# Antibody Fv variants against Listeria V-type ATP synthase subunit F

The target is V-type ATP synthase subunit F from Listeria, possibly a single domain of it.

Target sequence: MKIVLNKCYGGFELSLVAEFRLCQLKGVNSHDYDFDVYSKEDRADPDLIATIEELGKAANGNYSNLKIVEIPDGSDFIIIDYDGKESVICGTDLGEA

Starting Fv, with heavy (HC) and light (LC) chains each numbered sequentially: VH: QVQLVQSGAEVKKPGASVKVSCKASGYSSRPYEMNWMRQAPGQGLEWMGWILNKEGYPKYADKFQGRVTFTLDTSISTAYMELSRLRSDDTAVYYCARDNPDILIPAYWGQGTLVTVSS VL: DVVMTQSPLSLPVTLGQPASISCRSSQSLVTASGVTNLHWYLQKPGQSPQLLIYKASNRYSGVPDRFSGSGSGTDFTLKISRVEAEDVGVYYCMQELGLPYTFGQGTKLEIK

Modelled complex:
């Protein structure tokens, strides 16, 4: 399965064009849809993945560098945020500190 | 209810450029795509790209990449399409088409601008 | 690119009779959220295209109810239950699933 992470210290942000295209693919009005950066479902949304693949660098907000990361299908996962730069922990790593 | 009025017909020589304007009759604060299409004589419709009204960010079909430029002047509600290095097979009617912002689908079309490229 | 294929390309019809136009896409036009990105336009002689049907089956505002759209995945149909003289023109299907947006070749509807 694919998820989207921000790979720089600016934090996760979609550009206006990415937000528009995502709404278009989902069939929702932009006034009625807010992308939730804390939602695992939103980070793995196939329509978001399609948006990032289609737009490439144009999908980045002003201080973001958004990348698609593959994890094992059906994985539970946690996104780790250090000053806006993100990584993912999945599987047995979730159980150990 | 939204009207799009395009600039008049143009005759150009090969190698020249053309700039077509598309003026909207109303302002929208909501995001929408302004699409550009063309139709060669006796042929079907072809999508050239779009520009988003909020950021002015253009997206071009690969076929036109490097030859076409879309711009916006939001102060006068006008979109522009400029096509450079014209060839005879660029002879077509050029349309602007704006989304209906409730459904995000091109619903408002300009009257078309005939561009004829001949030596 | 998503290839859109219409049939027939020419459709002569007797007034008052039904008409049916087919559109086939080279890949599914349905998003993960269940949105079908297939639209139908009519271009009457000497006019700009006008939106008839959006998202496969929704009639646009002001379109008579004799027009209907159906289909799923890759196969779509526009039906006119009783053709009227004002229905003459070229019908296009269009996809907005992916860039570039693409049109079918067009179906020219004429009265016999």
């Amino acid at each position: 399965m694919k998820i989207v992470l921000n790979k720089c210290y600016g934090g996760f942000e979609l550009s206006l064009v990415a937000e528009f295209r995502l709404c278009q693919l989902k069939g929702v009005n932009s006034h009625d849809y807010d992308f939730d950066v804390y939602s695992k479902e939103d980070r793995a949304d196939p329509d978001l993945i399609a948006t990032i693949e289609e737009l490439g660098k144009a999908a980045n907000g002003n201080y973001s560098n958004l990348k698609i990361v593959e994890i094992p299908d059906g994985s539970d996962f946690i996104i780790i945020d250090y000053d806006g730069k993100e990584s993912v922990i999945c599987g047995t790593d979730l159980g150990e500190a | 209810q939204v009207q799009l009025v395009q600039s008049g017909a143009e005759v150009k020589k090969p190698g020249a450029s053309v700039k077509v304007s598309c003026k909207a009759s109303g302002y929208s604060s909501r995001p929408y795509e302004m699409n550009w299409m063309r139709q060669a004589p006796g042929q079907g419709l072809e999508w050239m790209g779009w520009i988003l009204n909020k950021e002015g960010y253009p997206k071009y079909a690969d076929k036109f990449q490097g030859r076409v430029t879309f711009t916006l002047d939001t102060s006068i509600s006008t979109a522009y399409m400029e096509l450079s290095r014209l060839r005879s097979d660029d002879t077509a009617v050029y349309y602007c088409a704006r989304d209906n912002p409730d459904i995000l689908i091109p619903a408002y079309w300009g009257q078309g601008t005939l561009v004829t490229v001949s030596s | 690119d998503v290839v859109m294929t219409q049939s027939p390309l020419s459709l002569p019809v007797t007034l008052g009779q039904p008409a049916s136009i087919s559109c086939r896409s080279s890949q599914s036009l349905v998003t993960a959220s269940g949105v079908t990105n297939l639209h139908w336009y009519l271009q009457k002689p000497g006019q700009s295209p006008q939106l008839l049907i959006y998202k496969a089956s929704n009639r646009y505002s002001g379109v008579p109810d004799r027009f209907s759209g159906s289909g799923s995945g890759t196969d779509f149909t526009l039906k006119i239950s009783r053709v009227e003289a004002e229905d003459v023109g070229v019908y296009y299907c269009m996809q907005e699933l992916g860039l570039p947006y693409t049109f079918g070749q067009g179906t020219k509807l004429e009265i016999k």

All structures and binding effects described here are computational predictions, not measurements.

## Trial 1: LC S33E

LC S33E, in CDR-L1, gives a far poorer predicted binder than the starting design, which remains the incumbent. LC Ser33 hydrogen-bonds to target Lys26 and Asp47 and rests against the lysine. The variant cannot be placed reliably on the target, so its contacts are unknown. One plausible cause is repulsion between the new carboxylate and target Asp47.

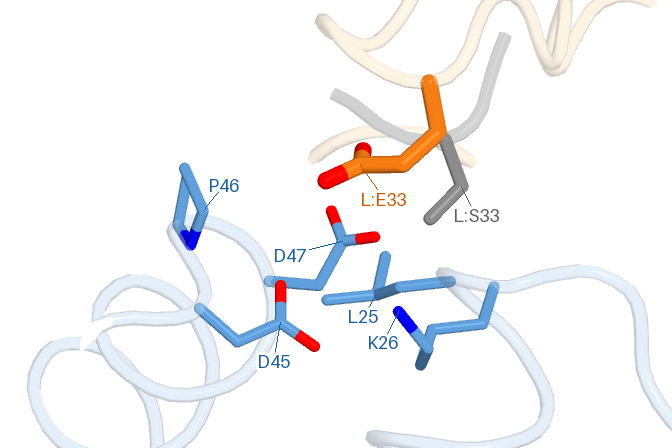
LC S33E overlaid on the incumbent's pose, with the old side chain in gray, the new one in orange, and target Leu25, Lys26, Asp45, Pro46 and Asp47 in blue. The close-ups each come from a single predicted structure, whose polar contacts are dashed; the description keeps to bonds found in a majority of the models.

## Trial 2: HC Y57F

With HC Y57F, in CDR-H2, the modelled interaction is essentially unchanged, and the incumbent stays. HC Tyr57 lies against target Val17 and Ala58, whereas phenylalanine keeps only the Ala58 contact. Elsewhere, LC Tyr101 gains packing against target Arg21. The hydroxyl at HC position 57 appears to contribute little beside these nonpolar side chains.

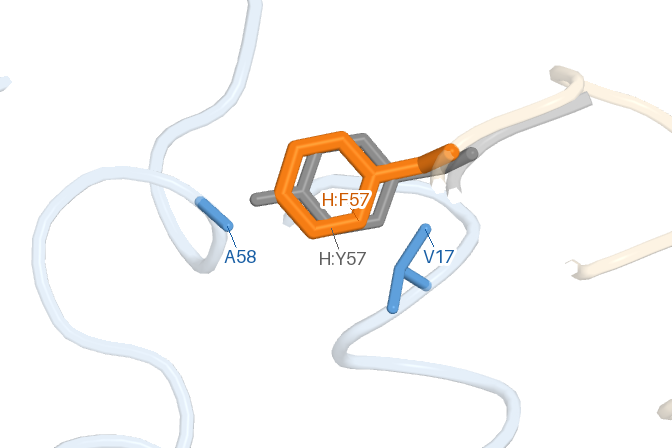
HC Y57F with target Val17 and Ala58.

## Trial 3: LC S33T

The modelled interaction gets much weaker with LC S33T, and the substitution is discarded. Threonine retains a hydroxyl that could in principle reproduce the serine's hydrogen bonds to target Lys26 and Asp47, yet no dependable binding geometry emerges. Its extra methyl group branches close to the backbone and may disturb the fit of CDR-L1.

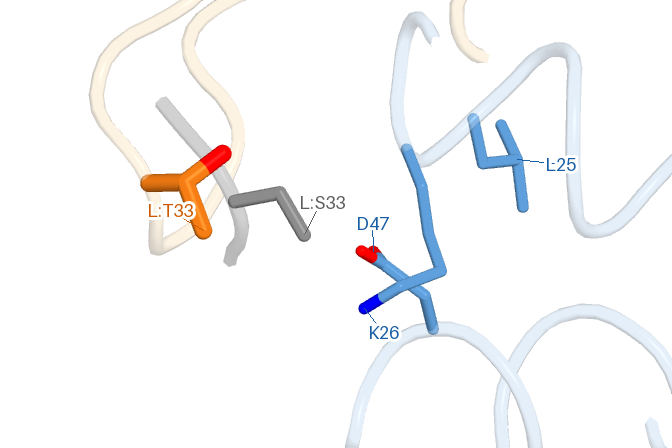
LC S33T overlaid on the incumbent's pose, with target Leu25, Lys26 and Asp47.

## Trial 4: HC Y57L

HC Y57L yields a predicted binder comparable to the incumbent and is not carried forward. Where tyrosine sits against target Val17 and Ala58, leucine only grazes them. Losing the ring and much of its contact has little effect, which suggests that this position bears little of the interaction.

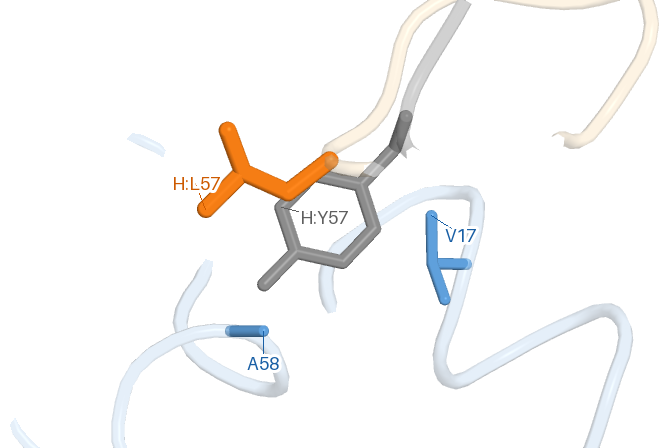
HC Y57L beside target Val17 and Ala58.

## Trial 5: HC E55I

The CDR-H2 substitution HC E55I leaves the modelled interaction about as strong as before and is not adopted. HC Glu55 contacts target Leu16 and hydrogen-bonds to the backbone of target Val17. Isoleucine keeps the Leu16 contact but cannot form the bond, and HC Trp50 loses its contact with target Val17. Nonpolar packing against the leucine may offset these losses.

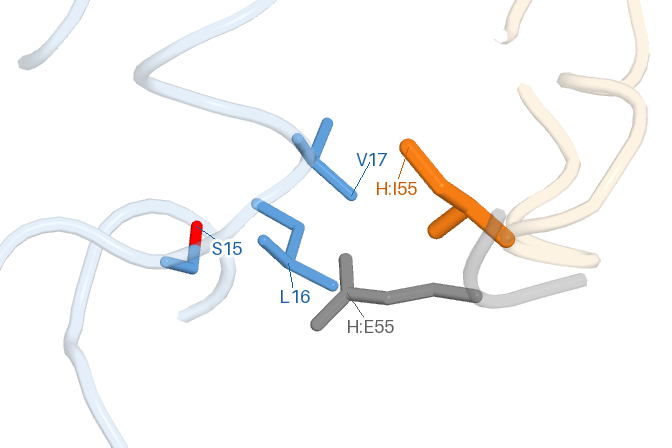
HC E55I with target Ser15, Leu16 and Val17.

## Trial 6: LC L97R

LC L97R, in CDR-L3, is a better predicted binder and becomes the incumbent. Both leucine and arginine hydrogen-bond to target Arg21 through their own backbone, an interaction that needs no particular side chain. Elsewhere, HC Glu55 stops packing against target Leu16. The arginine shows no new contact, so the contacts do not explain the gain.

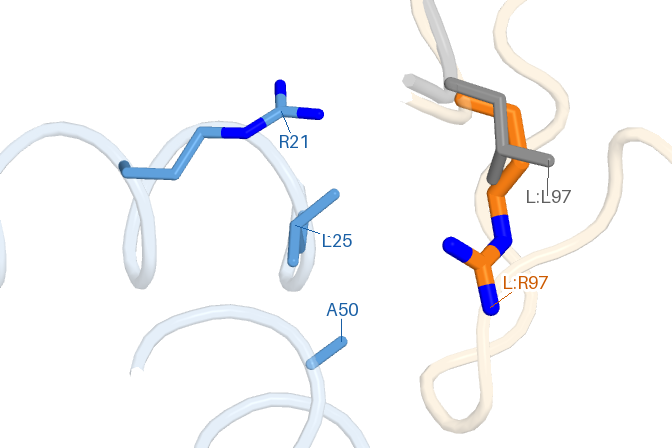
LC L97R with target Arg21, Leu25 and Ala50.

## Trial 7: LC T31H

Adding LC T31H to the new incumbent makes the modelled interaction far weaker, so threonine is retained. LC Thr31, in CDR-L1, fits against target Leu25 and hydrogen-bonds to its backbone. The histidine variant has no reliably predicted complex. A bond to a helical backbone demands a particular distance and direction, which a bulkier imidazole probably cannot match.

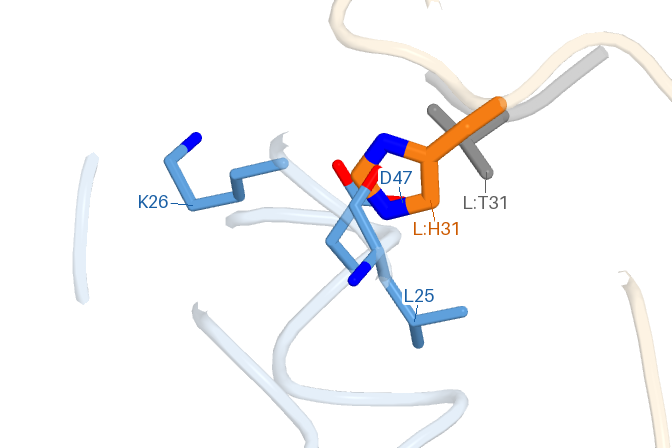
LC T31H superimposed on the incumbent's pose, with target Leu25, Lys26 and Asp47.

## Trial 8: LC S33E

LC S33E, now in the LC L97R background, again gives a much poorer predicted binder and is rejected. In the incumbent, LC Ser33 lies against target Lys26, hydrogen-bonds to it and to target Asp47, and also bonds to the aspartate through its backbone. The variant's placement is once more uncertain. The repeated result is consistent with an acidic side chain being unwelcome so near target Asp47.

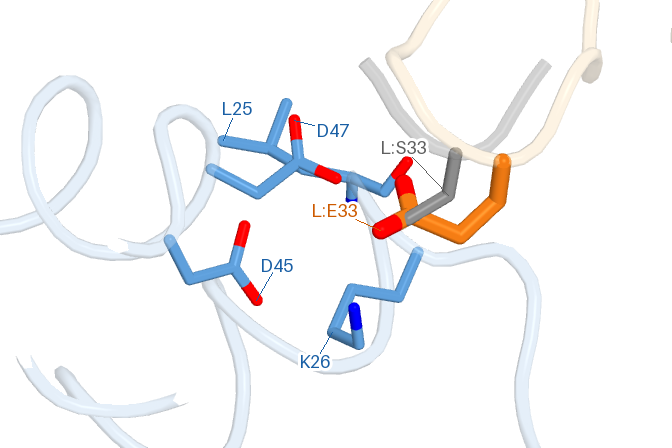
LC S33E superimposed on the incumbent's pose, with target Leu25, Lys26, Asp45 and Asp47.

## Trial 9: HC Y32L

HC Y32L, in CDR-H1, makes no appreciable difference to predicted binding, and the incumbent stands. HC Tyr32 only brushes target Phe20, and leucine has no persistent target contact. Packing appears between HC Arg30 and target His31, HC Glu55 and target Leu16, and HC Tyr57 and target Val17. Meanwhile, HC Pro31 leaves target Phe20, and hydrogen bonds are lost from HC Lys59 to the target Glu54 backbone and from LC Tyr101 to target Arg21. These shifts may roughly cancel.

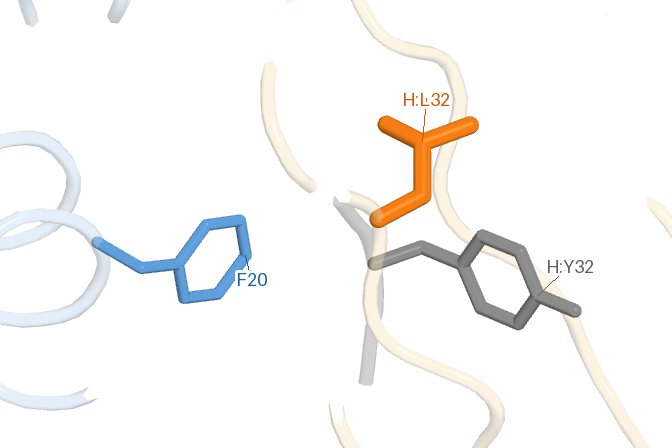
HC Y32L with target Phe20.

## Trial 10: HC E33D

The modelled interaction holds steady with HC E33D, in CDR-H1, and the substitution is not kept. The shorter aspartate still contacts target Phe20 but lacks the glutamate's hydrogen bond to target Gln24. LC Tyr101 switches its hydrogen bond from target Arg21 to that glutamine, possibly compensating. HC Lys59 loses its bond to the target Glu54 backbone, while HC Glu55 and LC Leu99 gain contacts with target Leu16 and Arg21, respectively.

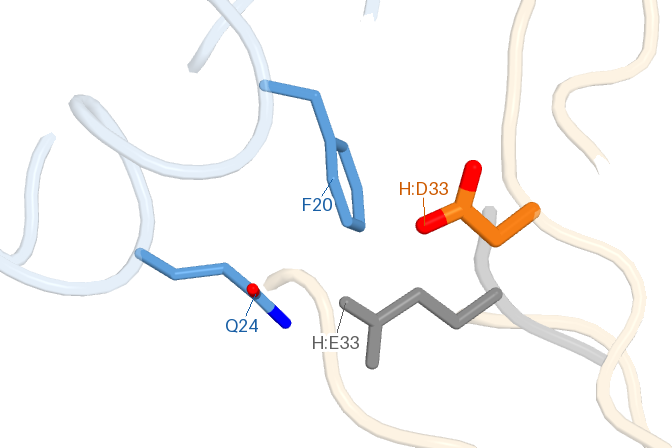
HC E33D with target Phe20 and Gln24.

## Trial 11: HC Y57F

In the LC L97R background, HC Y57F is neither a better nor a poorer predicted binder, and tyrosine stays. Here HC Tyr57 contacts only target Ala58, while phenylalanine also reaches target Val17, and HC Glu55 regains target Leu16. The Val17 contact changes in the opposite direction in trial 2 with the same outcome, so it probably matters little at this position.

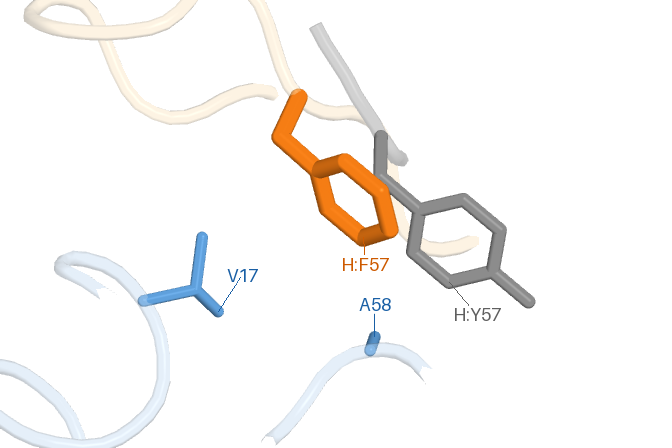
HC Y57F alongside target Val17 and Ala58.

## Trial 12: HC Y57W

HC Y57W leaves predicted binding at about the same level and does not replace the incumbent. Tryptophan rests on target Ala58 just as tyrosine does, and its larger ring finds no additional partner. With leucine and phenylalanine also tolerated, the position seems to accept a range of hydrophobic shapes without rewarding any of them.

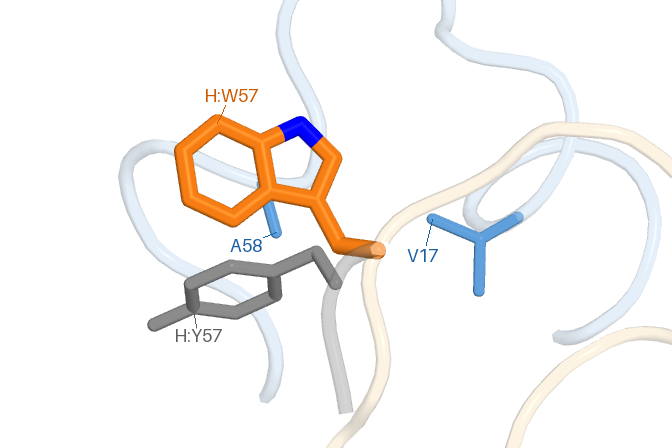
HC Y57W with target Val17 and Ala58.

## Trial 13: LC V35W

A far poorer predicted binder results from LC V35W, in CDR-L1, and valine is retained. LC Val35 contacts target Lys26. Tryptophan keeps that contact, reaches target Gly27 and hydrogen-bonds to the lysine's backbone. HC Arg30 also gains a hydrogen bond to target Asn29 and packing against target His31, while LC Tyr101 loses its bond to target Arg21. These changes, mostly gains, do not readily explain so large a drop. Accommodating the indole may strain the fit of the light chain.

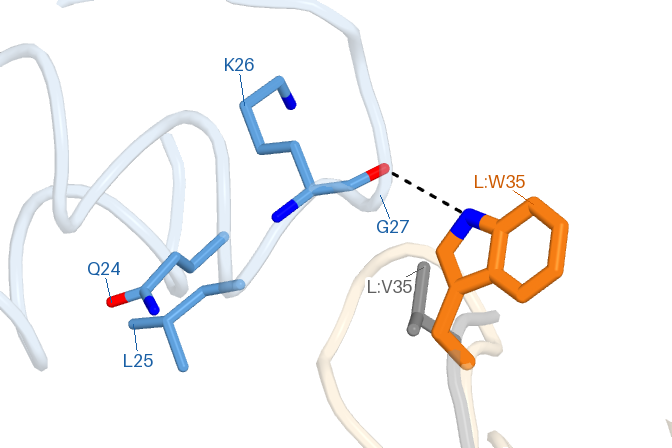
LC V35W with target Gln24, Leu25, Lys26 and Gly27.

## Trial 14: LC T31K

With LC T31K the modelled interaction gets much weaker, and the incumbent is unchanged. No trustworthy bound arrangement is obtained for the variant. A long, flexible lysine is unlikely to reproduce the threonine's close packing against target Leu25 and its bond to that residue's backbone. Together with the histidine result, this suggests a preference for a compact polar residue.

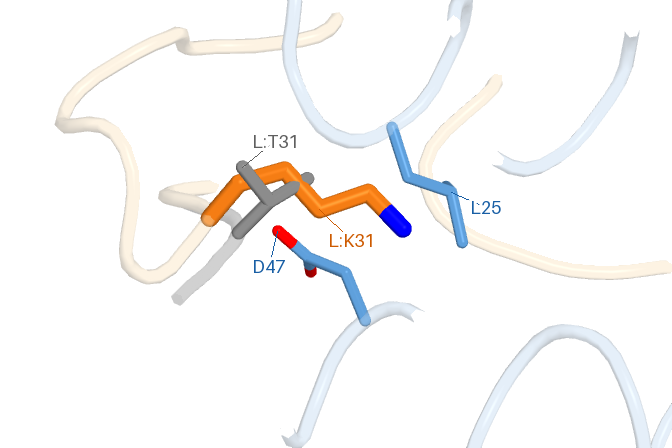
LC T31K overlaid on the incumbent's pose, with target Leu25 and Asp47.

## Trial 15: LC S33H

LC S33H is a poorer predicted binder than the incumbent and is set aside. Histidine preserves the hydrogen bonds to target Lys26 and Asp47 and lies against both, but the bond from the serine's backbone to the aspartate disappears. HC Glu55 and Tyr57 gain contacts with target Leu16 and Val17, respectively. The ring may push the loop backbone out of position. Because histidine costs less than the smaller threonine does in trial 3, size alone is unlikely to govern this site.

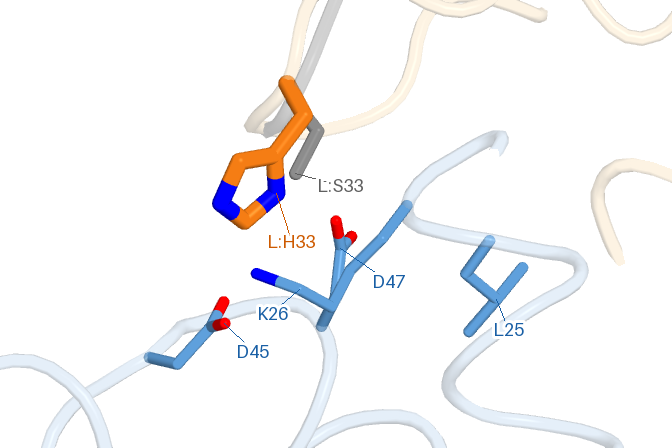
LC S33H with target Leu25, Lys26, Asp45 and Asp47.

## Trial 16: HC L104Q

The modelled interaction gets stronger with HC L104Q, in CDR-H3, which joins LC L97R in the incumbent. HC Leu104 packs against target Phe20, Cys23 and Gln24. Glutamine gives up the cysteine contact but keeps the other two, hydrogen-bonds to the backbone of target Val28, and bonds to target Gln24 through its own backbone.

HC Arg30 and the backbone of HC Pro101 also gain hydrogen bonds to target Asn29, and HC Glu55 regains target Leu16, while LC Ser33 loses its bond to target Lys26. An amide plausibly suits this junction of helix and loop because it can pair with target backbone groups that leucine cannot satisfy.

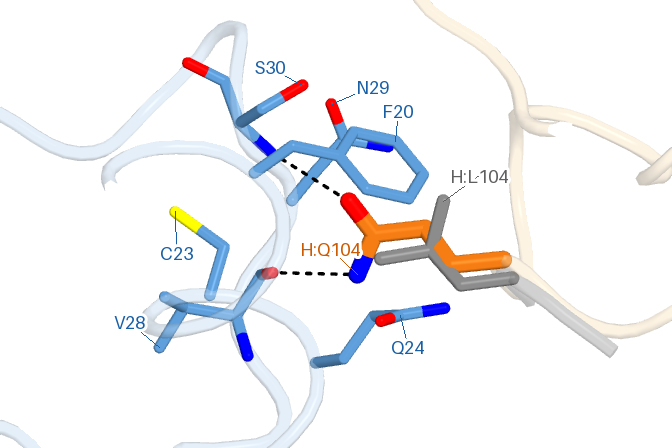
HC L104Q with target Phe20, Cys23, Gln24, Val28, Asn29 and Ser30.

## Trial 17: HC L52F

HC L52F, in CDR-H2, produces a better predicted binder and is carried forward. Leucine and phenylalanine contact the same helical residues, target Leu16, Val17 and Phe20. The larger, flat ring probably covers this hydrophobic patch more fully and may benefit from its aromatic neighbor. A new hydrogen bond between the HC Asp102 backbone and target Asn29 could also contribute.

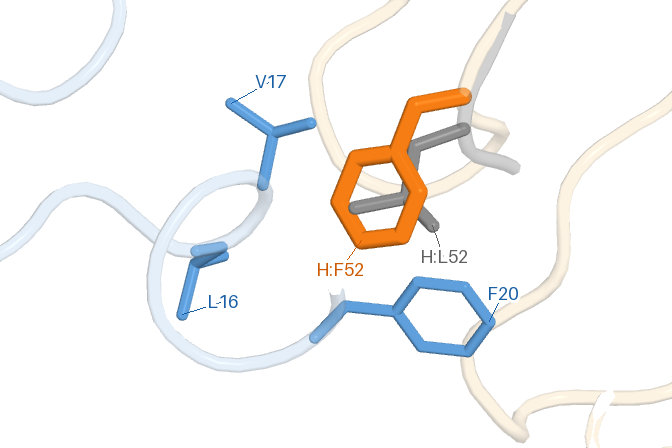
HC L52F with target Leu16, Val17 and Phe20.

## Trial 18: HC E55W

HC E55W makes the modelled interaction far weaker, and the incumbent is kept. HC Glu55 here hydrogen-bonds to the backbone of target Leu16 and Val17 and packs against the leucine. Tryptophan lies against target Ser15 and Leu16 but forms neither bond, and the HC Asp102 backbone loses its bond to target Asn29. Isoleucine also lacks such bonds yet is tolerated in trial 5, so the bulk of the indole, or the changed background with HC Phe52 on the same patch, probably adds to the penalty.

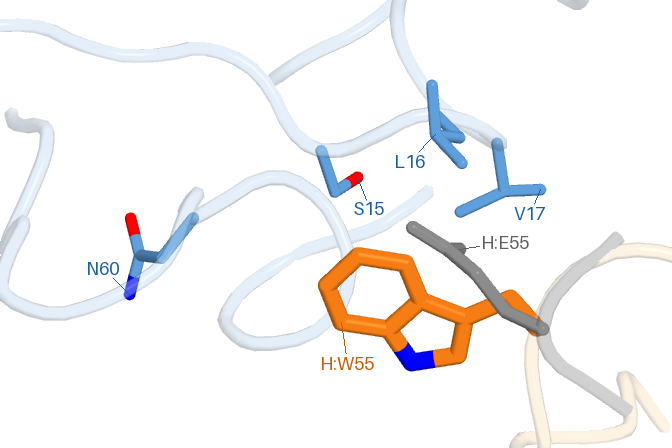
HC E55W with target Ser15, Leu16, Val17 and Asn60.

## Final design and target preferences

The best design is that of trial 17, combining HC L52F/L104Q with LC L97R. It is a far better predicted binder than the starting Fv, and its interface is modelled with confidence.

Final sequence: VH: QVQLVQSGAEVKKPGASVKVSCKASGYSSRPYEMNWMRQAPGQGLEWMGWIFNKEGYPKYADKFQGRVTFTLDTSISTAYMELSRLRSDDTAVYYCARDNPDIQIPAYWGQGTLVTVSS VL: DVVMTQSPLSLPVTLGQPASISCRSSQSLVTASGVTNLHWYLQKPGQSPQLLIYKASNRYSGVPDRFSGSGSGTDFTLKISRVEAEDVGVYYCMQERGLPYTFGQGTKLEIK

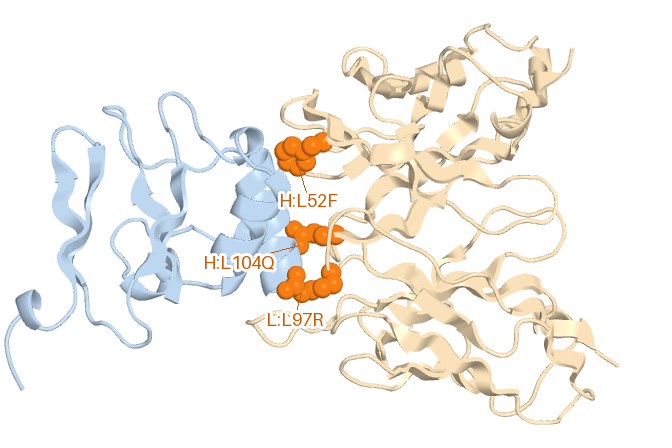
The final complex, with the target in pale blue, the binder in pale orange, and the side chains of HC Phe52, HC Gln104 and LC Arg97 as orange spheres.

The predictions favor a heavy chain that covers target Leu16, Val17 and Phe20 with nonpolar surface. Phenylalanine is preferred over leucine at HC position 52, with HC Pro31 and Trp50 sharing the patch. Toward the target loop, polar contacts are favored: HC Gln104 bonds to the backbone of target Val28 and Ser30, while HC Arg30 and the CDR-H3 backbone engage target Asn29.

On the light chain, the predictions favor compact CDR-L1 residues. LC Thr31, Ala32, Ser33 and Val35 together meet target Leu25 to Gly27, Pro46 and Asp47. In CDR-L3, the backbones of LC Glu96 and Arg97 hold target Arg21, and arginine is preferred over leucine for reasons the contacts leave open.

The substitutions tested at HC positions 32, 33 and 57 have little predicted effect, as does HC E55I in the starting background. The changes to avoid are histidine or lysine at LC position 31, glutamate, threonine or, less severely, histidine at LC position 33, and tryptophan at LC position 35 or HC position 55. Overall, the predictions favor added aromatic bulk at the center of the hydrophobic patch, with well-placed hydrogen-bonding groups around it and small side chains where CDR-L1 meets the target.